Side-chain changes in a minibinder directed at a flavin reductase like protein

The target was a flavin reductase like domain-containing protein from a Planctomycetota bacterium.

Target sequence: MAGSTQPQDAFALLQTGRFLMTAEHDDAQAGVIVRSVQVCSEDPPLLCIAVRTGHPIEPIIRDARCFAVCRLDEGDKLALRKFSTDASMNGESPFDAIPIQKLRTGAPVLRRSSLVFDCEVVRHFDLEAESELYIGQVVACRVAPGAGVAHETV

Starting binder sequence: GLTTKDKVFAYKFLQELAYLAEYLIDYTDLSLEEIDAIIDRVIEEVVFPAIAEQYKDDPEKAEEARRYIRDEYNKRARPYIRNYYRRRRR

Predicted complex (target, then binder):
Amino acid sequence: MAGSTQPQDAFALLQTGRFLMTAEHDDAQAGVIVRSVQVCSEDPPLLCIAVRTGHPIEPIIRDARCFAVCRLDEGDKLALRKFSTDASMNGESPFDAIPIQKLRTGAPVLRRSSLVFDCEVVRHFDLEAESELYIGQVVACRVAPGAGVAHETV
Amino acid sequence: GLTTKDKVFAYKFLQELAYLAEYLIDYTDLSLEEIDAIIDRVIEEVVFPAIAEQYKDDPEKAEEARRYIRDEYNKRARPYIRNYYRRRRR
């Protein structure tokens, strides 16, 4: 019988999604799987995203001042495999063989994703912790037909 | 100046340094001061020679990359590492 609950164990009980946060500047591209994507304003439309501290996407977002967030599902097997581990040192684009498009900002967006937010950076907070926060203003979005269209009602 | 790709390359070293620090904190009894000293030595003796080799044909860029790594380590990685130490070494 567990005698106490660590906060980290209780965090697993929060509802979270699984998303790919992406960025590109010049010819540098990266993606990182994130679980914490939260609406923090509807007008203007702002998202808050928690991102692992020190991920190589950081200098890309810093230079680009923009990023995208793409919802992942079980059908995104290649993306899940490629972005669940740290980037390779061999120089290959992590998006190789993954169909992408671009909306407004130039950040690579997964064509297969059923929910996409294309964002400009508004704020960035270093928390001196495992993760950092980005606040992004949504400047374009794409919603796939069917299951997810009306689901975002708050 | 450093391109975005140059910065990405440098950040991969910062990730590895953070992983090393976490390992030392979790699996040794070294003090934070001793861990800081080990990381500083790895930067000087392993990371910086790798930067010099990567940019052997562009010494000015090599120097910029070394400065970038040092600045980003001090600003970003070191505070994270110190908080990690405090949480794990109670």
């Amino acid at each position: 019988m567990a005698g106490s609950t660590q906060p980290q164990d209780a965090f697993a009980l929060l509802q979270t999604g699984r998303f790919l946060m992406t960025a590109e500047h010049d010819d540098a591209q990266a993606g990182v799987i994130v679980r914490s994507v939260q609406v923090c304003s509807e007008d203007p439309p702002l998202l808050c995203i928690a991102v692992r501290t020190g991920h190589p996407i950081e200098p890309i977002i810093r230079d680009a001042r923009c990023f995208a967030v793409c919802r992942l599902d079980e059908g995104d097997k290649l993306a899940l495999r490629k972005f669940s581990t740290d980037a390779s040192m061999n120089g290959e684009s992590p998006f190789d063989a993954i169909p992408i498009q671009k909306l407004r900002t130039g950040a690579p967006v997964l064509r297969r994703s059923s929910l996409v937010f294309d964002c400009e950076v508004v704020r960035h907070f270093d928390l001196e912790a495992e993760s950092e926060l980005y606040i992004g203003q949504v400047v374009a979005c794409r919603v796939a037909p069917g299951a997810g269209v009306a689901h975002e009602t708050v | 100046g450093l391109t975005t790709k140059d910065k990405v390359f440098a950040y991969k070293f910062l990730q590895e340094l953070a992983y090393l620090a976490e390992y030392l904190i979790d699996y040794t009894d070294l003090s934070l001061e001793e861990i800081d000293a080990i990381i500083d030595r790895v930067i000087e003796e392993v990371v910086f020679p790798a930067i010099a080799e990567q940019y052997k044909d562009d010494p000015e860029k090599a120097e910029e990359a070394r400065r970038y790594i040092r600045d980003e380590y001090n600003k970003r990685a070191r505070p994270y590492i110190r908080n990690y130490y405090r949480r794990r070494r109670r």

All structures and effects were computed, by comparing predicted interfaces, and none was measured.

The first candidate carried D36E, at a position in binder helix 2 with no persistent target contact. The predicted effect was that binding became neither stronger nor weaker. The longer glutamate also stayed clear of the target, and the starting design remained the parent sequence.

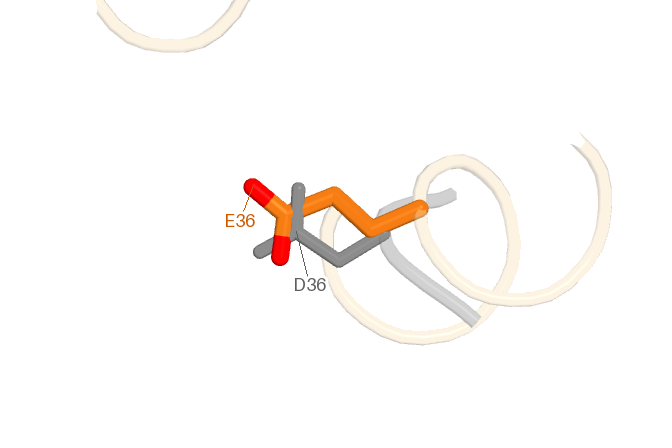
D36E, with the old side chain gray and the new one orange; target residues, blue in these close-ups, are too distant to appear. The close-ups each come from a single predicted structure, whose polar contacts are dashed; some don't hold up in repeat predictions, and the text doesn't count them.

Y11R replaced a helix 1 tyrosine that lay against target Gly54, Pro56, Glu58 and Pro59 and hydrogen-bonded to Arg62. The candidate ended up a far weaker predicted binder and was dropped. No reliable pose emerged. A flexible cation probably could not replace a flat ring against the prolines, and target Arg62 may have repelled it.

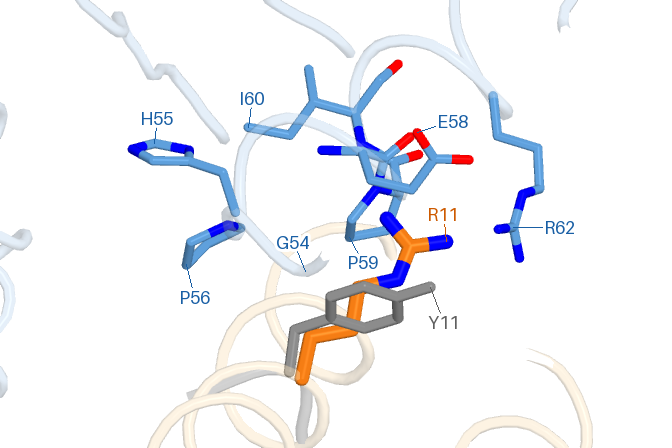
Y11R overlaid on the parent pose, with target Gly54, Pro56, Glu58, Pro59 and Arg62.

T4K/R76H/Y80F altered helices 1 and 3. Binder Thr4 had touched target His25, Ala28 and Ile60 and hydrogen-bonded to Asp63. Binder Arg76 had formed salt bridges with target Glu58, Asp126 and Glu132, while Tyr80 rested on the target's Ala129 and Glu130. This variant was predicted to bind far worse and was discarded. It could not be placed with confidence; crowding at position 4 and lost charge pairing were both plausible causes.

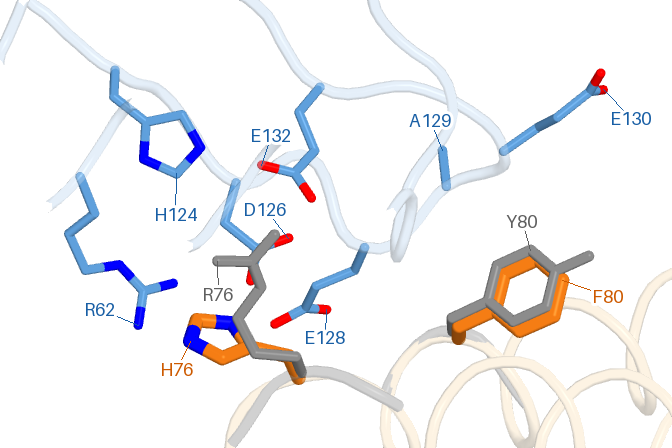
R76H and Y80F overlaid on the parent pose, with target Arg62, Asp126, Ala129, Glu130 and Glu132.

T4R/K5R/T28S changed Thr4 again, along with Lys5, which touched target Asp27 and Ala28, and a binder loop threonine outside the interface. Predicted affinity fell sharply, and the parent sequence stood. The pose was uncertain. Arginine may have been too large for the Thr4 site, although that change was not isolated.

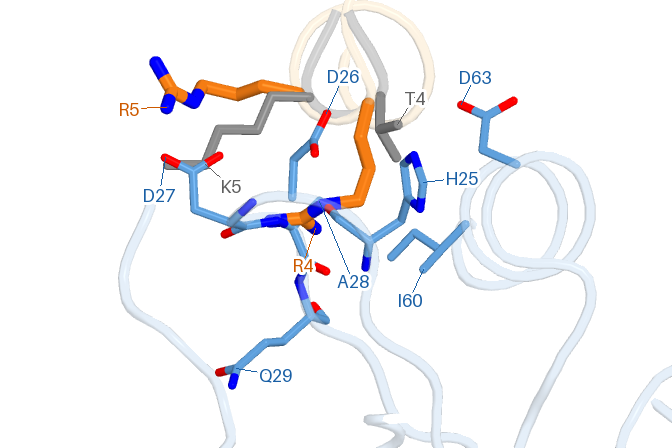
T4R and K5R overlaid on the parent pose, with target His25, Asp27, Ala28, Ile60 and Asp63.

A50K added a charge in helix 2, where alanine made no regular target contact. The expected effect on binding was negligible, and the change was not kept. Lysine likewise found no partner.

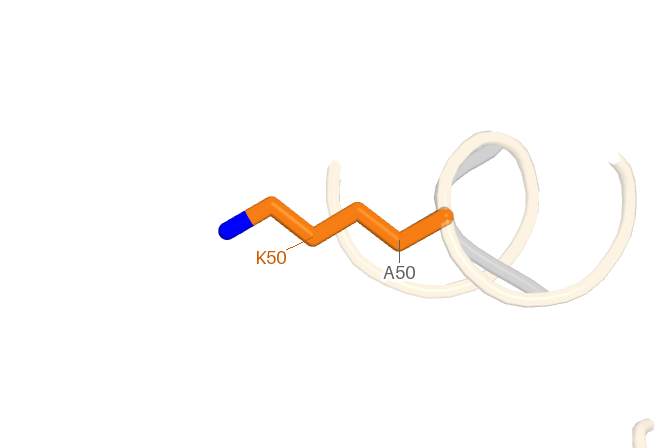
A50K, with no target residue near enough to draw.

K5M removed the binder's charge beside target Asp27 and Ala28. The candidate was modelled to bind much like the parent sequence, which was retained. Methionine preserved the packing, suggesting that the aliphatic chain sufficed, although binder Tyr11 and Arg76 lost contact with target Glu58.

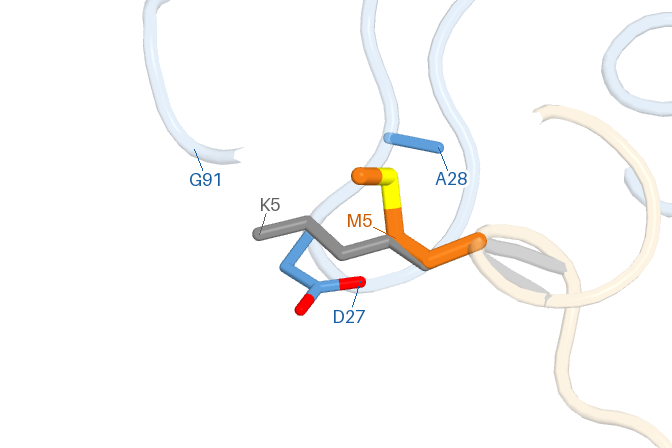
K5M with target Asp27, Ala28 and Gly91.

K75I replaced a helix 3 lysine that only grazed target Asp126. The variant was predicted to bind about as well and was set aside. Isoleucine remained equally peripheral.

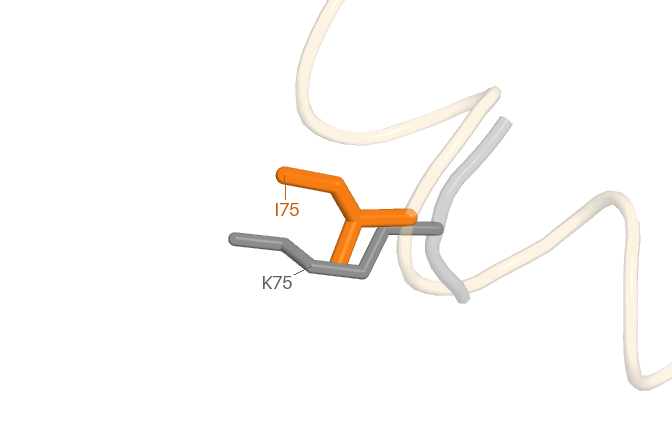
K75I, with no target residue in range.

E72Q/P79V/Y80D affected helix 3, where Glu72 paired with target Arg62, Pro79 touched target Glu128, and Tyr80 lay on target Ala129 and Glu130. Computed affinity was essentially flat, so the parent sequence stayed. Gln72 hardly reached its partner, Val79 lost contact, and binder Asn83 lost a hydrogen bond to the target's Glu128 backbone. The new Asp80 met target Thr53 but approached the like-charged Asp126. That contact, and another between binder Phe13 and target Met89, may have offset the losses.

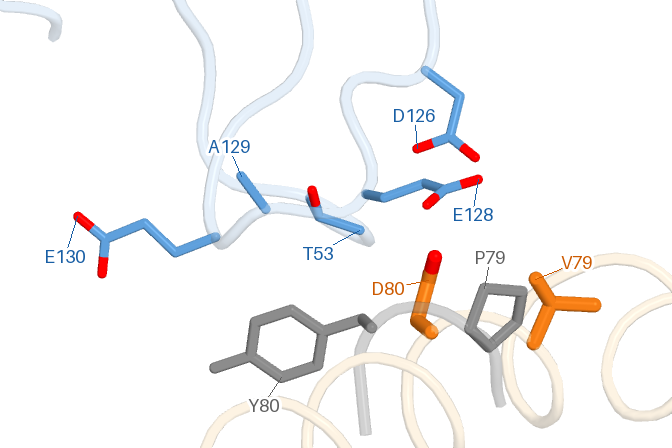
Y80D and P79V with target Thr53, Asp126, Glu128, Ala129 and Glu130.

V8I added one methyl group to a helix 1 valine resting on target Ile60. The predicted effect was much weaker binding, and the candidate was rejected. Ile8 kept that contact, but binder Thr4 lost target His25. The extra bulk perhaps displaced the helix in a tight site, though the contacts only partly explained so large a drop.

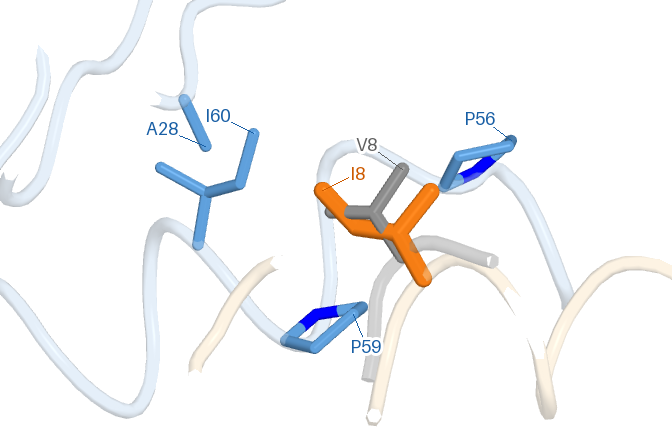
V8I with target Ala28, Pro56, Pro59 and Ile60.

R87Y replaced an arginine near the end of helix 3 that had no stable partner on the target. The candidate emerged as a stronger predicted binder and became the parent sequence. Tyr87 hydrogen-bonded to target Gln8, and binder Tyr80 gained packing on target Glu128. These gains apparently outweighed the loss of salt bridges from binder Arg76 to target Glu58 and Glu132.

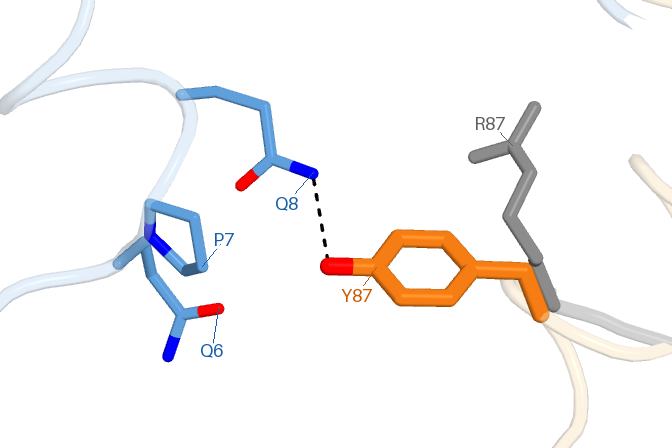
R87Y with target Gln6, Pro7 and Gln8.

R66K exchanged basic residues at a helix 3 position outside the interface. The variant was expected to bind about as well and was not adopted. Lysine kept the charge and made no lasting target contact.

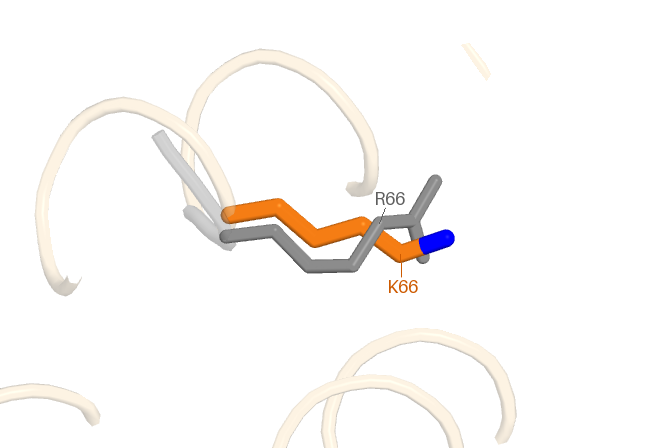
R66K, with no target residue close enough to show.

Y19F/P79E/Y80H changed Tyr19, then only brushing target Arg52 and Asp86, together with Pro79 and Tyr80 on the target's Glu128–Glu130 loop. Predicted affinity went down, and the parent sequence was kept. Phe19 packed against both neighbours, and His80 hydrogen-bonded to the target's Glu130 backbone but no longer touched Glu128. Binder Glu79 sat against target Glu128, making repulsion a possible but unisolated cause.

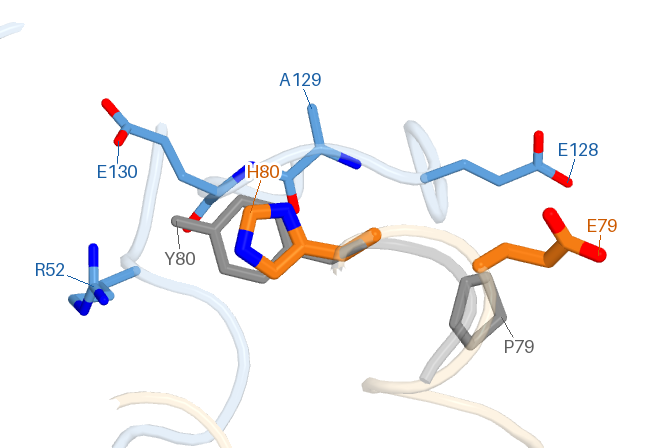
Y80H and P79E with target Arg52, Glu128, Ala129 and Glu130.

K12E reversed the charge of a helix 1 lysine that touched target Pro56 and Met89 and hydrogen-bonded to the Ser88 backbone. The computed effect on binding was neutral, and the parent sequence was unchanged. Glu12 retained only target Pro56, while binder Lys5 gained a salt bridge to target Asp27, perhaps in compensation.

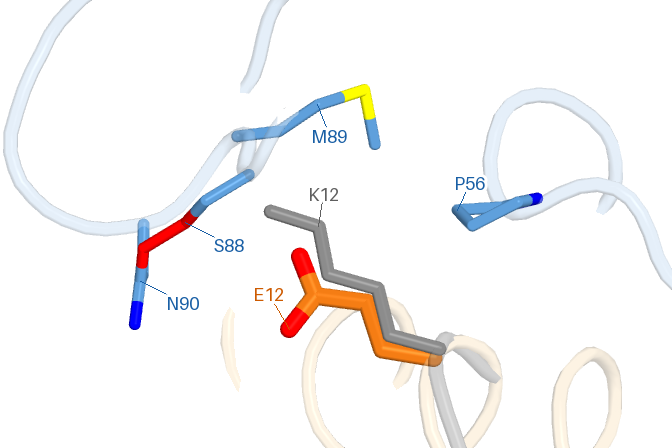
K12E with target Pro56, Ser88 and Met89.

Y11R was then tried in the Tyr87 background, where Tyr11 lay on target Gly54, Pro56 and Pro59. The candidate proved a far weaker binder in the prediction and was discarded. Again no dependable pose formed. Since Tyr11 had no steady hydrogen bond in this parent sequence, lost ring packing seemed the likelier shared cause.

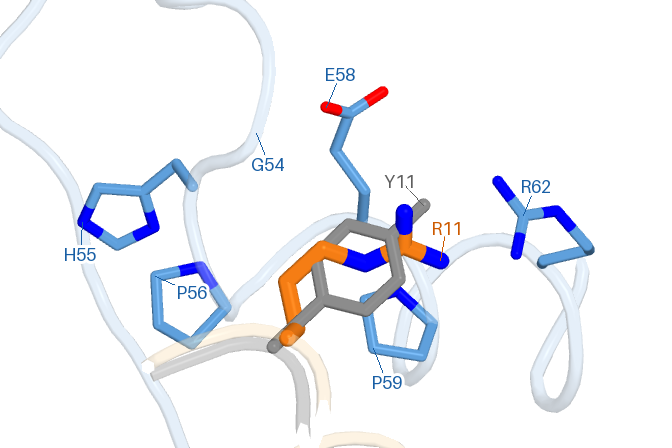
Y11R overlaid on the parent pose, with target Gly54, Pro56, Pro59 and Arg62.

T4F/K12N/R76D replaced Thr4 in its site by target His25, Ile60 and Asp63, Lys12 beside target Pro56 and Met89, and Arg76, then near the like-charged target Arg62. The variant was predicted to bind far worse and was dropped. Its placement was unreliable. Phenylalanine may have overfilled the threonine site, or aspartate may have been repelled by nearby target acids.

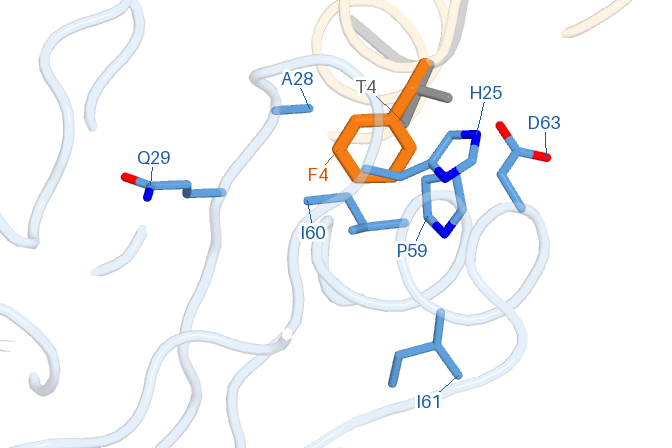
T4F overlaid on the parent pose, with target His25, Ala28, Ile60 and Asp63.

K12E/A18L/I69F combined the earlier charge reversal beside target Pro56, Ser88 and Met89 with changes at Ala18 in helix 1 and Ile69 in helix 3, neither of which steadily touched the target. Predicted affinity rose, and this candidate became the parent sequence. Leu18 reached target Thr53, Glu12 only skimmed target Pro56, and Phe69 stayed outside the interface. Binder Lys7 gained packing on target Asp63, and binder Arg76 paired with target Asp126. K12E alone had been neutral, so new leucine packing or internal support from phenylalanine may have helped, but their effects could not be separated.

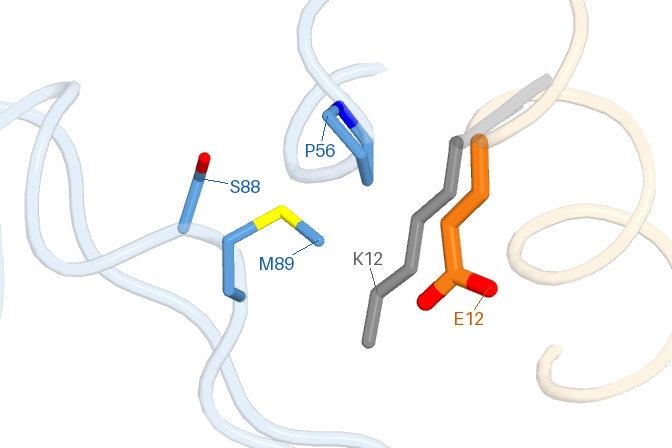
K12E with target Pro56, Ser88 and Met89.

P79K/Y80N/Y87E changed the two binder residues lying on the target's Glu128–Glu130 loop and the tyrosine bonded to target Gln8. The predicted effect was weaker binding, and the changes were rejected. Lys79 formed a salt bridge with target Glu128 and Asn80 hydrogen-bonded to the target's Ala129 backbone, while Glu87 had no partner. The new polar contacts may not have repaid the lost aromatic packing.

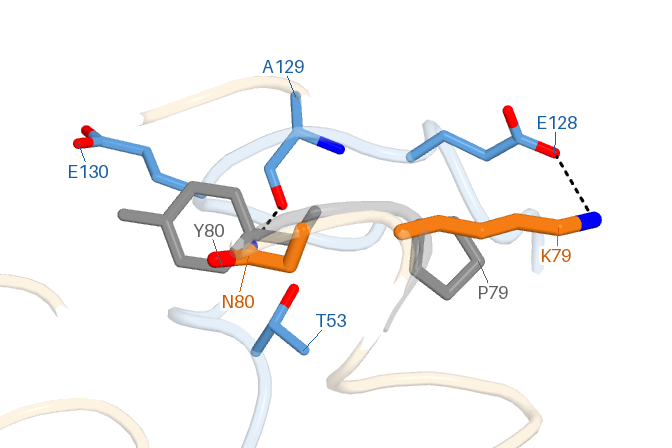
Y80N and P79K with target Thr53, Glu128, Ala129 and Glu130.

Y87S alone removed the ring that packed against and hydrogen-bonded to target Gln8. The candidate was modelled to bind much like the parent sequence, which was retained. Ser87 made no contact, while binder Gln15 gained a hydrogen bond to target Asp86. Tyrosine thus appeared dispensable in this background, and its earlier benefit may have come partly from removing arginine.

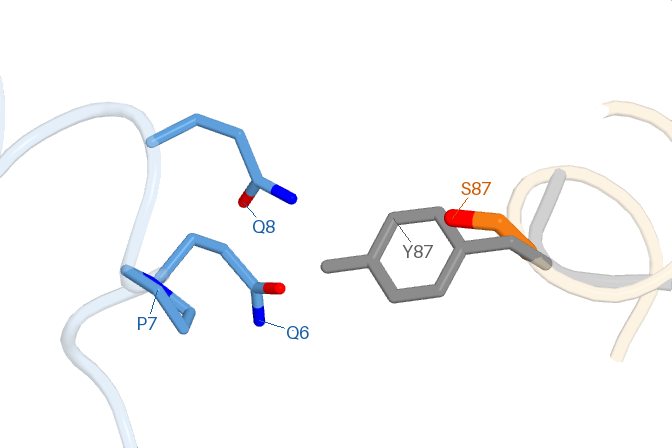
Y87S with target Gln6, Pro7 and Gln8.

The best design overall carried K12E/A18L/I69F/R87Y. It had a confidently modelled interface and was predicted to bind far better than the starting design.

Final binder sequence: GLTTKDKVFAYEFLQELLYLAEYLIDYTDLSLEEIDAIIDRVIEEVVFPAIAEQYKDDPEKAEEARRYFRDEYNKRARPYIRNYYRYRRR

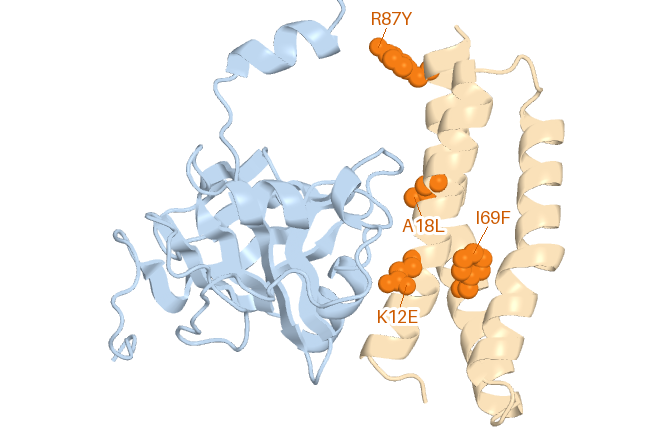
The final complex, with the target pale blue, the binder pale orange and side chains that differ from the start as orange spheres.

The predictions favored a close fit along binder helix 1: an aromatic Tyr11 over target Pro56 and Pro59, and a side chain as compact as Val8 against target Ile60. They also pointed to a small hydrogen-bonding residue at position 4 near target Asp63, although Thr4 was only changed in combinations. Leu18 against target Thr53 belonged to a favorable set. In the final model, binder Lys5, Lys7, Glu22 and Glu72 paired with target Asp27, Asp63, Arg52 and Arg62, respectively, and binder Arg76 with target Asp126 and Glu132.

The helix 3 contacts looked more adaptable. Pro79 and Tyr80 suited the acidic target loop without being indispensable, and position 87 accepted tyrosine or serine. The predictions argued against arginine at binder position 11 and added bulk at position 8 and, less certainly, against large residues at position 4 or acids at positions 76 and 79.